An aspartate, set in a loop between two helices, stands out at the edge of an otherwise largely hydrophobic site on this target, a helix-turn-helix protein (possibly one domain of it) from the Terrabacteria group. The binder is a nanobody of 114 residues, numbered sequentially rather than by an antibody scheme. All structures and outcomes here are a model's predictions, not laboratory measurements.

Target sequence: MNWKEAKKIIASDPEVAQALKENEVEYKIIMQVLNARLEKKMTQKDLAVLANTQQANIARLESGKSNPSVNFLSKVAKGLGKKLEIRFV

Starting nanobody: DVQLQESGGGLVQAGGSLRLSCAASGSNVILIAMGWWRQAPGKEREFVARIYIFGIKKLADSVKGRFTISIDSAENTLALQMNRLKPEDTAVYYCFAQGSGDYWGQGTQVTVSS

Computed backbone of the complex, before any changes:
């Protein structure tokens, strides 16, 4: 599921739409992690092992309301077999 | 495909509590929202509570302050804690999930006796 599709579902509720506006970058990052993990058919535990972290940290990341460090996101990206790239547009 | 399995329904006296659970199976689908709807005999199905993937929650006015929706990350299950139950809460409670499609459970009966 791409971010555009996910936004439509989330924004259907006005209270939730406000949270989306305030946290869109975080939610977009989380969606990318979820899509990549599920595309590779990995469990949260599988990703945790490959990212050299605990399952609870992956679960916390994917549940939202976390503020993951750049270092942690880099470990997660490596566990997914991907590079972390950040762009200011 | 996603399959939703409800549990925790039953018979309880007014003022009592119940905890409903919904397990989602089908590990290849992202669920953006999960929630609960209910249907009393002779009535239309009504919204009870919803939680979005990022922890944002909405509850129907009729259950605010009495019901709590949560995701149990250790069990990877949706839960509905129902406190101070009233006879008016008697219904079949359906787990609902939304992602690339809409998914419904088979329902679990909650009966609140006076």
């Amino acid at each position: 599921m791409n971010w555009k599709e996910a936004k439509k579902i989330i924004a259907s509720d006005p209270e939730v739409a406000q949270a989306l506006k305030e946290n869109e970058v975080e939610y977009k990052i989380i969606m990318q992690v979820l899509n990549a993990r599920l595309e590779k058919k990995m469990t949260q535990k599988d990703l945790a092992v490959l990212a050299n972290t605990q399952q609870a940290n992956i679960a916390r990341l994917e549940s939202g309301k976390s503020n993951p460090s750049v270092n942690f996101l880099s470990k997660v990206a490596k566990g997914l077999g991907k590079k972390l790239e950040i762009r200011f547009v | 495909d996603v399959q939703l399995q409800e549990s925790g329904g039953g018979l309880v006296q007014a003022g009592g509590s119940l905890r409903l659970s919904c397990a989602a199976s089908g590990s290849n689908v992202i669920l953006i929202a999960m929630g609960w709807w209910r249907q009393a005999p002779g009535k239309e199905r009504e919204f009870v509570a919803r939680i979005y993937i990022f922890g944002i929650k909405k509850l129907a006015d009729s259950v605010k302050g009495r019901f709590t929706i949560s995701i149990d990350s250790a069990e990877n299950t949706l839960a509905l804690q129902m406190n101070r139950l009233k006879p008016e809460d008697t219904a079949v409670y359906y787990c609902f999930a939304q992602g690339s499609g809409d998914y419904w459970g088979q329902g679990t009966q909650v009966t609140v006796s006076s």

At the start, the nanobody's I30 and I32 in CDR1 lie against the target's helices, with I32 reaching A6, I9, I10 and M31. In CDR2, Y52, I53, F54 and I56 cover more of the nonpolar surface, while K58 forms a salt bridge with the target's aspartate, D13. Q98 in CDR3 rests on the target's I9. Each step alters the current lead, initially this design, and is judged against it. Replacements always belong to the nanobody, and the residues they contact to the target.

The first step changes N to I at position 28, I to L at position 30 and Y to W at position 52, with no real change in predicted binding. I28 gains contact with L38 and K41, and W52 adds D13, but L30 lets go of N35. Gains and losses may offset each other, and the starting design stays.

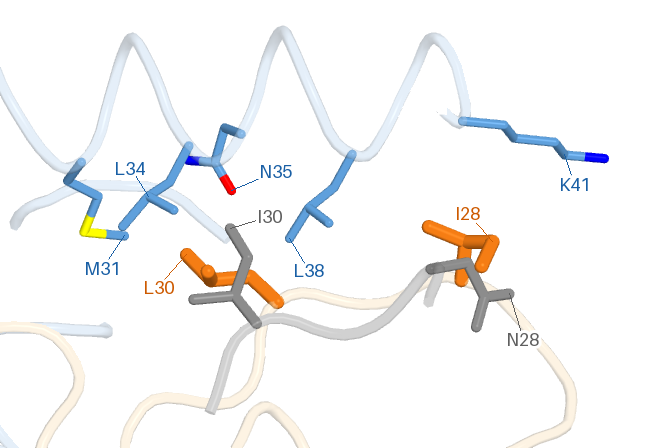
The replacements at positions 28 and 30 near target M31, L34, N35, L38 and K41, with old side chains gray, new ones orange and target residues blue. Throughout, dashed lines are the polar contacts of just the one model drawn; the text goes by what most predictions agree on, which may be fewer bonds.

Pairing N to I at position 28 with G to S at position 99, in CDR3, is predicted to be harmless but no help. I28 now only grazes L38, and S99 remains as distant from M1 and I9 as the glycine. Both seem peripheral, and neither is kept.

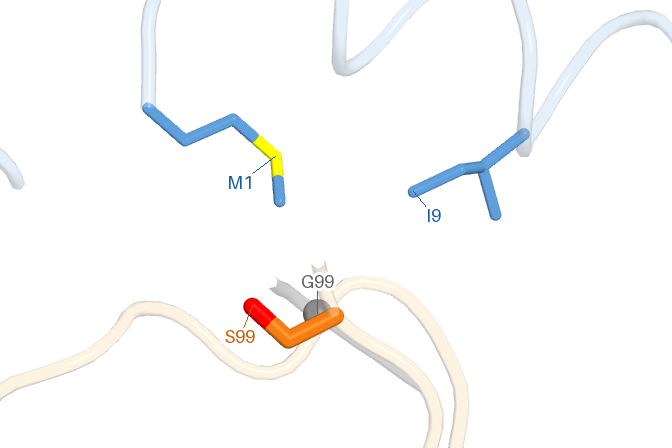
G to S at position 99, with target M1 and I9.

Y to F at position 52 and I to L at position 56 together leave predicted binding about level. F52 holds I10 and V16 without the tyrosine's hydroxyl, while L56 keeps V16 and A19 but loses Y27. These conservative replacements are not adopted.

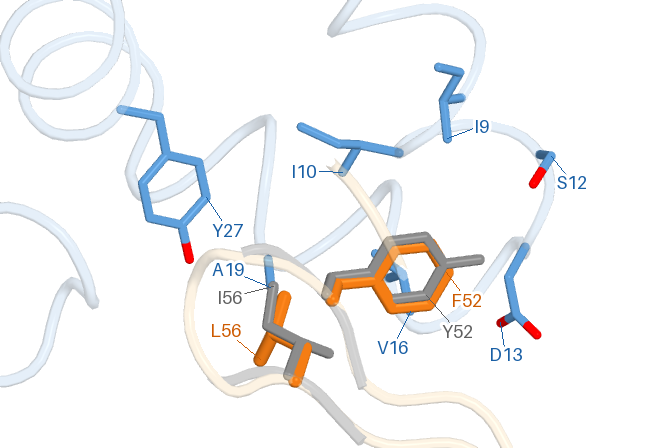
The replacements at positions 52 and 56, with target I10, D13, V16, A19 and Y27.

F to L at position 54 is predicted to weaken binding. The phenylalanine sits among W3, I10, Y27, I30 and M31, and with leucine the model cannot place the nanobody reliably. Hydrophobicity alone appears insufficient, perhaps because a smaller, branched side chain cannot fill the space as a flat ring does.

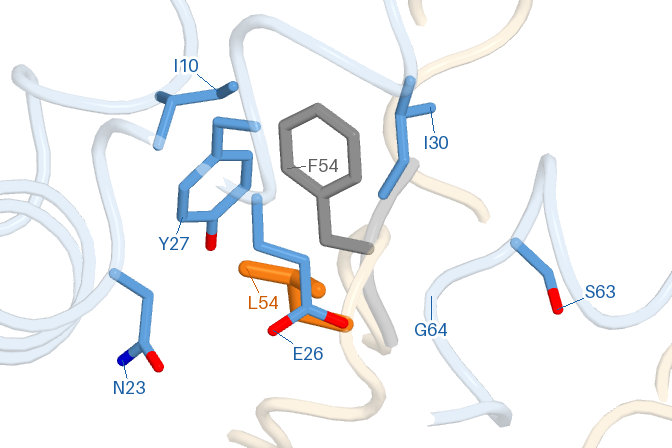
F to L at position 54, with target I10, Y27, I30 and S63.

The next step combines F to W at position 54, G to K at position 55 and K to D at position 58, and is expected to hurt badly. No dependable arrangement emerges. The ring grows, a long side chain appears near S63 and K65, and an acid replaces the partner of D13, so the blame cannot be assigned.

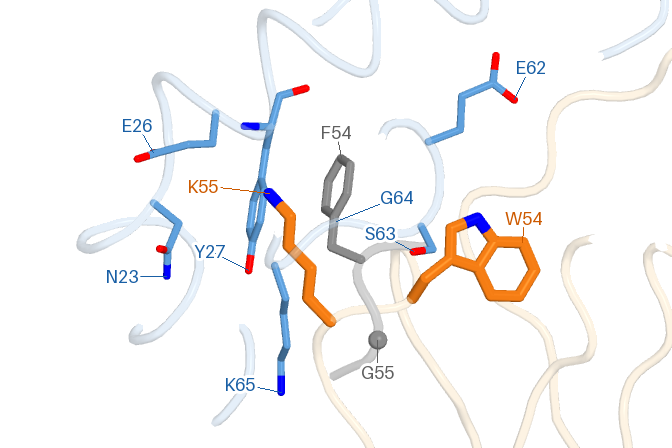
The replacements at positions 54 and 55, laid onto the earlier design's pose, with target Y27, S63 and K65.

I to M at position 32 with F to Y at position 54 is predicted to diminish binding sharply, leaving the docking uncertain. Both original residues touch I10 and M31. A flexible methionine may fit that surface less well, or the hydroxyl may be costly to bury.

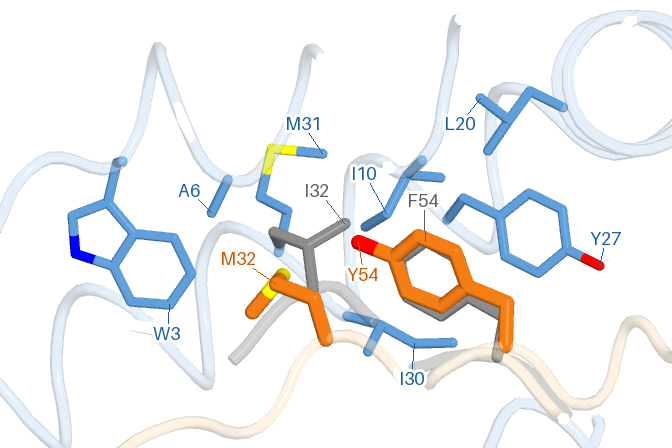
The replacements at positions 32 and 54, with target W3, A6, I10, Y27 and M31.

Changing I to L at position 30, I to L at position 56 and K to S at position 58 is predicted to boost binding, and this becomes the current lead. L30 keeps only M31 and L38, and L56 retains the isoleucine's partners. S58 trades the salt bridge for hydrogen bonds to D13 and E15, while the nanobody's R50 gains a salt bridge to D13 and Y52 a hydrogen bond to it. The shorter serine may let its neighbors approach the aspartate, although no replacement is tested alone.

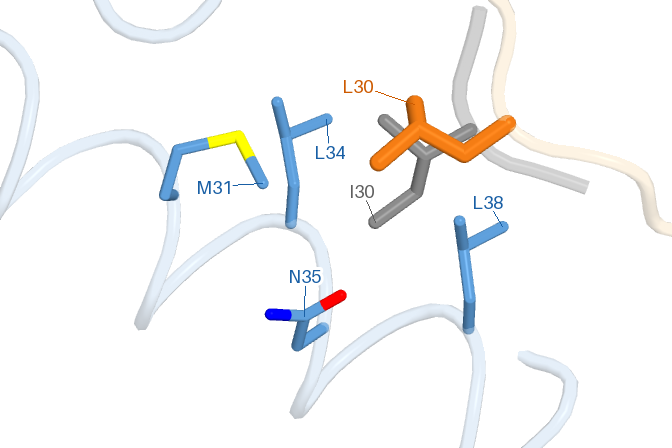
I to L at position 30, with target M31, L34, N35 and L38.

F to R at position 54 together with S to D at position 58 is predicted to be very harmful. The model settles on no clear complex. Either replacement could be responsible, since one brings a charge into nonpolar surroundings and the other sets an acid beside D13 and E15.

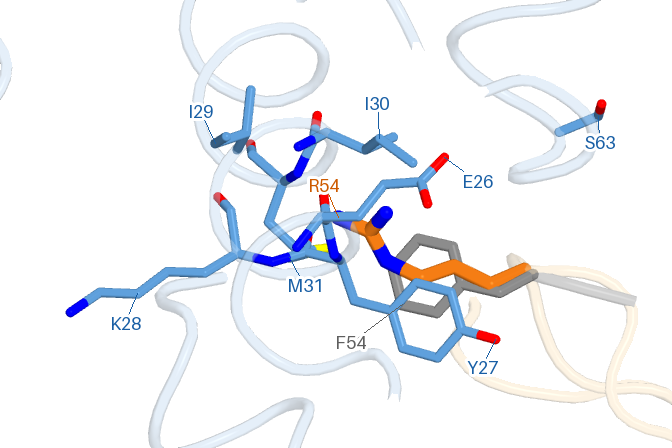
F to R at position 54, laid onto the earlier design's pose, with target Y27, I30 and M31.

With F to Y at position 54, L to Y at position 56 and Q to M at position 98, predicted binding weakens greatly. The interface can no longer be modelled reliably. The tyrosines might crowd Y27, which both original residues touch, but the replacement beside I9 cannot be excluded.

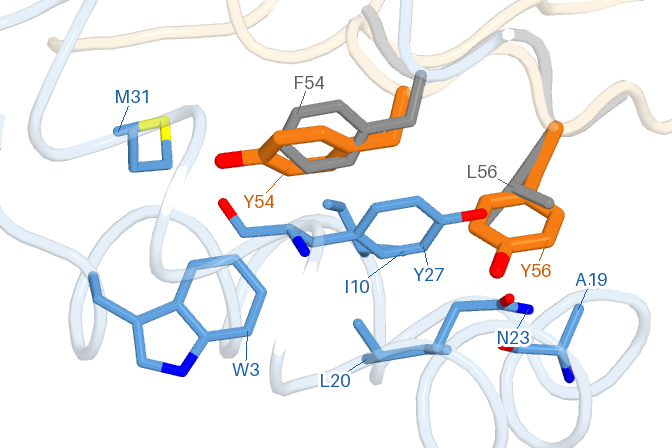
The tyrosines at positions 54 and 56, laid onto the earlier design's pose, with target W3, I10, A19 and Y27.

S to R at position 58, on its own, is expected to hurt severely. The serine hydrogen-bonds to D13 and E15, whereas the arginine variant has no trustworthy placement despite its complementary charge. Lysine is accommodated here in the starting design, so the difficulty may be the bulkier guanidinium group or competition with the nanobody's R50.

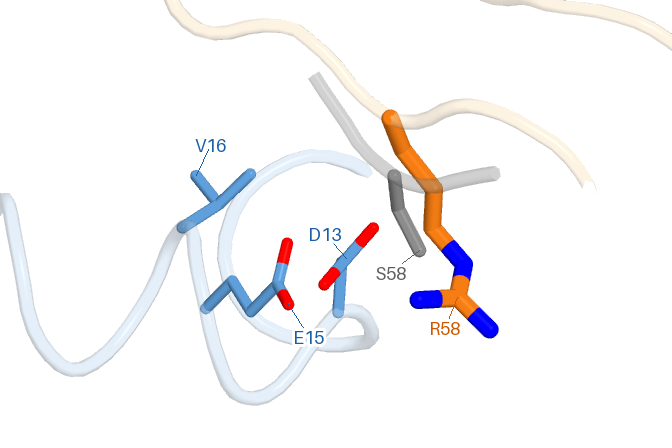
S to R at position 58, with target D13, E15 and V16.

Tested alone, Y to F at position 52 is predicted to be harmless, without improving on the current lead. The hydrogen bond to D13 disappears, but the ring keeps I10, D13 and V16 and adds I9, while S58 settles against E15. The hydroxyl thus seems dispensable, though tyrosine stays.

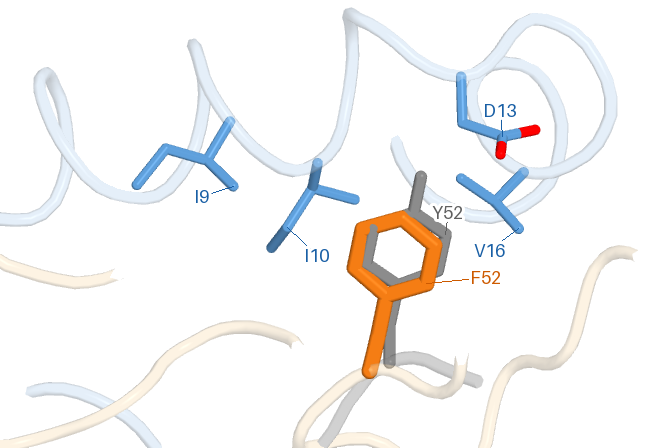
Y to F at position 52, with target I9, I10, D13 and V16.

F to S at position 54 is predicted to diminish binding drastically. Serine cannot span the space between W3, I10 and Y27, and the nanobody's position becomes indeterminate. The penalty exceeds that for leucine, consistent with a need for both size and nonpolar surface.

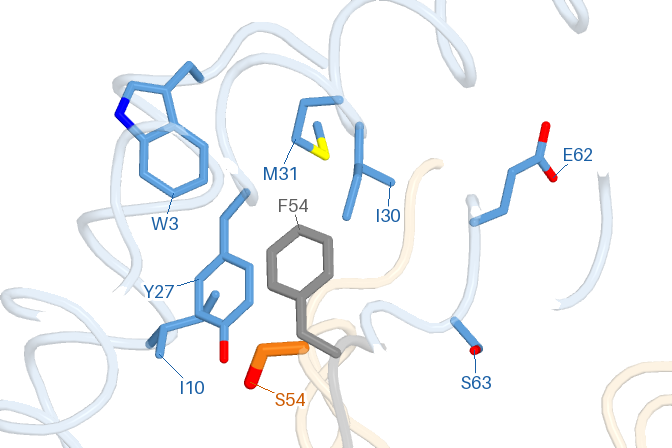
F to S at position 54, laid onto the earlier design's pose, with target W3, I10, Y27, I30 and M31.

For R to Y at position 50, the prediction is a large weakening of binding. The salt bridge to D13 is removed and no convincing complex remains. Because the starting design docks without that bridge, the loss may also reflect a rigid ring fitting poorly here.

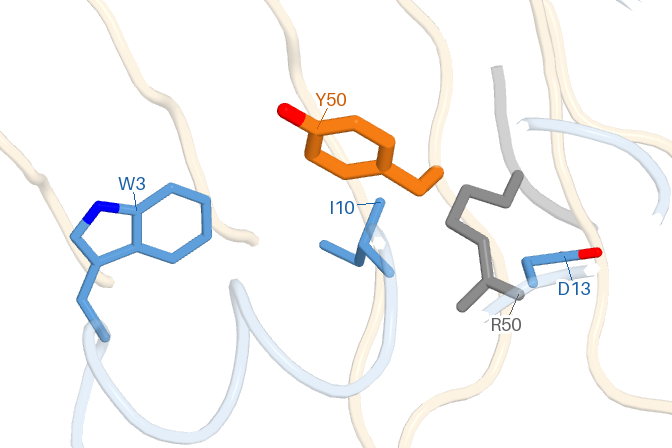
R to Y at position 50, with target W3, I10 and D13.

Y to W at position 52 combined with I to L at position 53 is predicted to strengthen binding, and both are carried forward. The larger ring adds I9 and still hydrogen-bonds to D13, while L53 rests on L34, which the isoleucine only skims in the preceding lead. Elsewhere S58 gains contact with E15, but I32 loses M31, L56 loses A19 and Q98 loses I9. Better nonpolar packing plausibly outweighs those losses, though the credit cannot be divided.

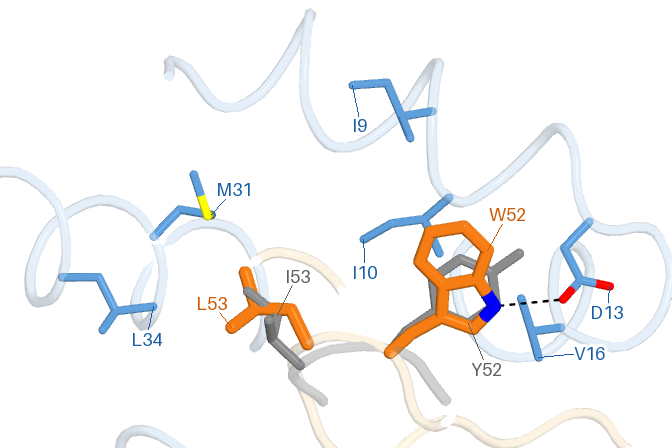
The replacements at positions 52 and 53, with target I9, I10, D13, V16, M31 and L34.

A step that makes F to Y at position 54, L to N at position 56 and S to V at position 58 is predicted to be highly harmful. The model finds no reliable fit. Polar groups arrive where nonpolar residues meet Y27 and its neighbors, while valine cannot hydrogen-bond to D13 through its side chain, and any of these could matter.

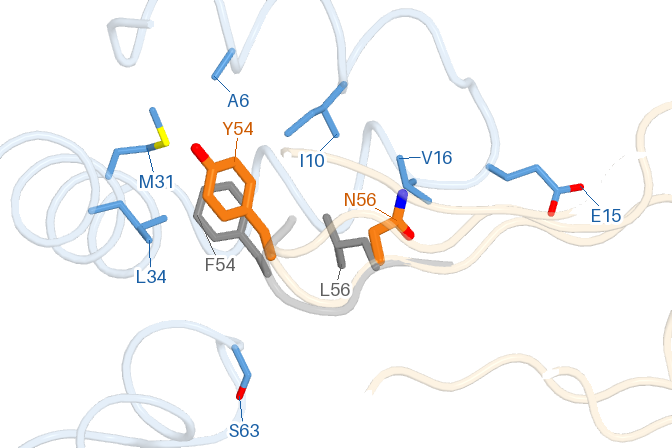
The replacements at positions 54 and 56, laid onto the earlier design's pose, with target I10, V16 and M31.

N to P at position 28, L to I at position 30 and L to I at position 53 are together expected to hurt. Yet I30 regains L34 and N35, I53 holds L34, L56 recovers A19, and P28 stays marginal. The contacts do not explain the decline, though proline might constrain CDR1 unfavorably.

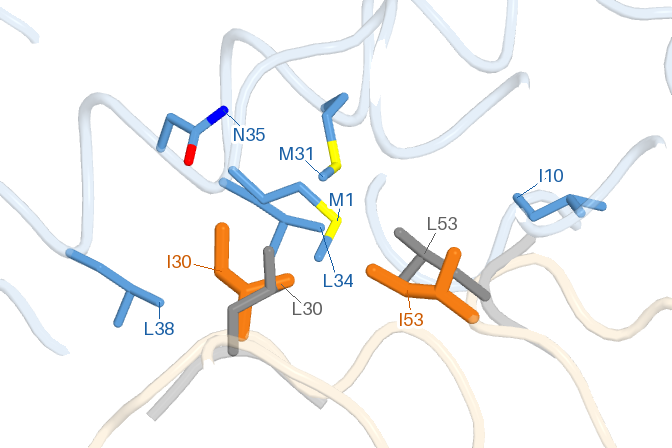
The replacements at positions 30 and 53, with target M31, L34, N35 and L38.

Predicted binding diminishes steeply with R to A at position 50, W to F at position 52 and S to G at position 58. The docking is again unresolved. Every side chain making a polar bond to D13 is removed at once, which suggests that they matter collectively, although glycine may also loosen the backbone.

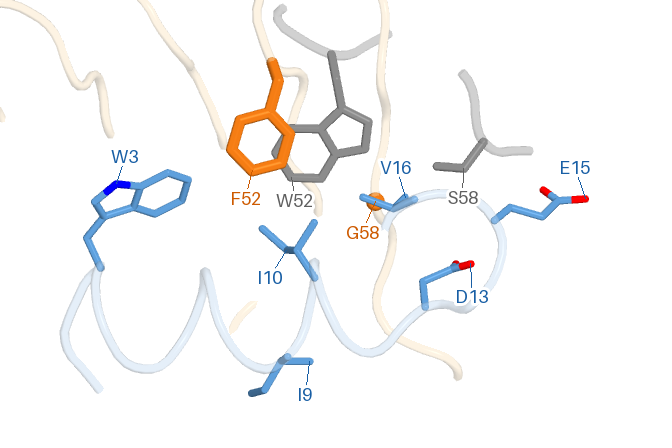
The replacements at positions 52 and 58, with target I9, I10, D13, E15 and V16.

N to V at position 28 alongside F to W at position 54 is predicted to weaken binding greatly, with no secure placement of the nanobody. Position 28 has little contact with the target and tolerates isoleucine in earlier steps. Suspicion therefore falls on the tryptophan, which may be too large for the phenylalanine's space.

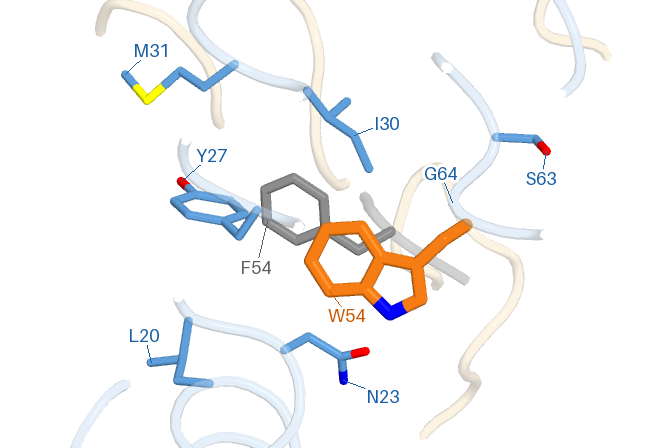
F to W at position 54, with target L20, Y27, I30 and M31.

G to N at position 55 is predicted to be helpful, and the replacement is kept. Where glycine only brushes S63, asparagine lies against K65, extending the interface to another loop. Its small polar side chain probably suits that polar edge, and it can adopt turn conformations often taken by glycine. The gain comes even though R50 loses its salt bridge to D13.

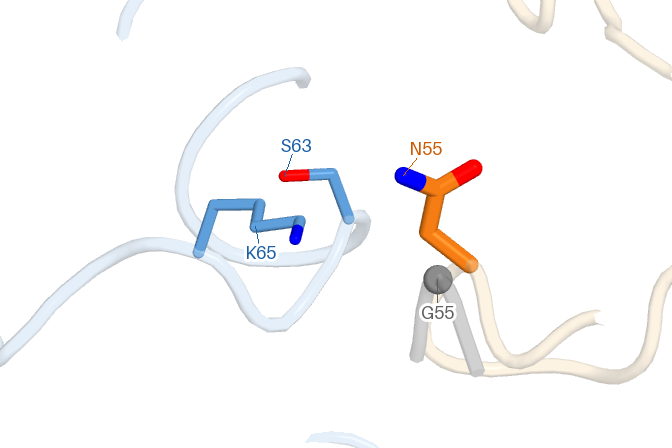
G to N at position 55, with target S63 and K65.

This design is the best overall, with a confidently modelled interface and predicted binding far stronger than at the start. It carries L30, W52, L53, N55, L56 and S58. Its framework also approaches the target's E15, where K64 makes a salt bridge and D61 brings a like charge close.

Final nanobody: DVQLQESGGGLVQAGGSLRLSCAASGSNVLLIAMGWWRQAPGKEREFVARIWLFNLKSLADSVKGRFTISIDSAENTLALQMNRLKPEDTAVYYCFAQGSGDYWGQGTQVTVSS

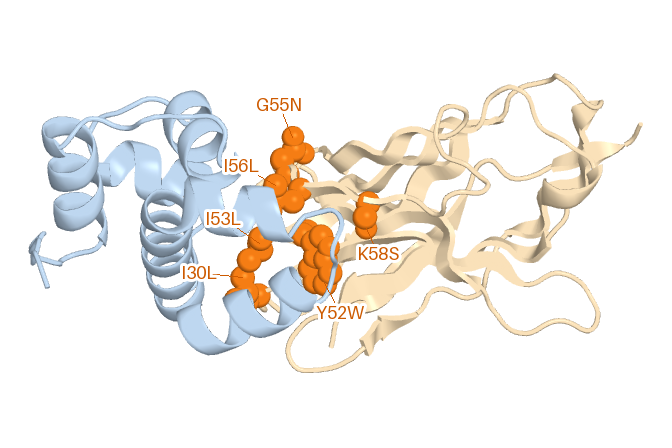
The whole final complex, with the target pale blue, the nanobody pale orange and side chains that differ from the start as orange spheres.

The predictions favor a binder that engages this target mainly through CDR2, with phenylalanine at position 54 set among the target's W3, I10, L20, Y27 and I30. Leucine and serine fare worse there, as does every combination containing tyrosine, tryptophan or arginine at that position. Around it, the favored pattern is an aromatic ring at 52, with tryptophan in the best design, and aliphatic side chains at 30, 32, 53 and 56 covering the target's helices. Positions 28 and 99 offer little in the replacements tried.

At the polar margins, the predictions favor asparagine at 55 beside the target's K65 and a small hydrogen-bonding serine at 58 beside D13 and E15. Arginine is best retained at 50, even without a persistent salt bridge. The changes to avoid are replacing the phenylalanine at 54, placing tyrosine at 50 or arginine at 58, and stripping away all the polar partners of D13 together.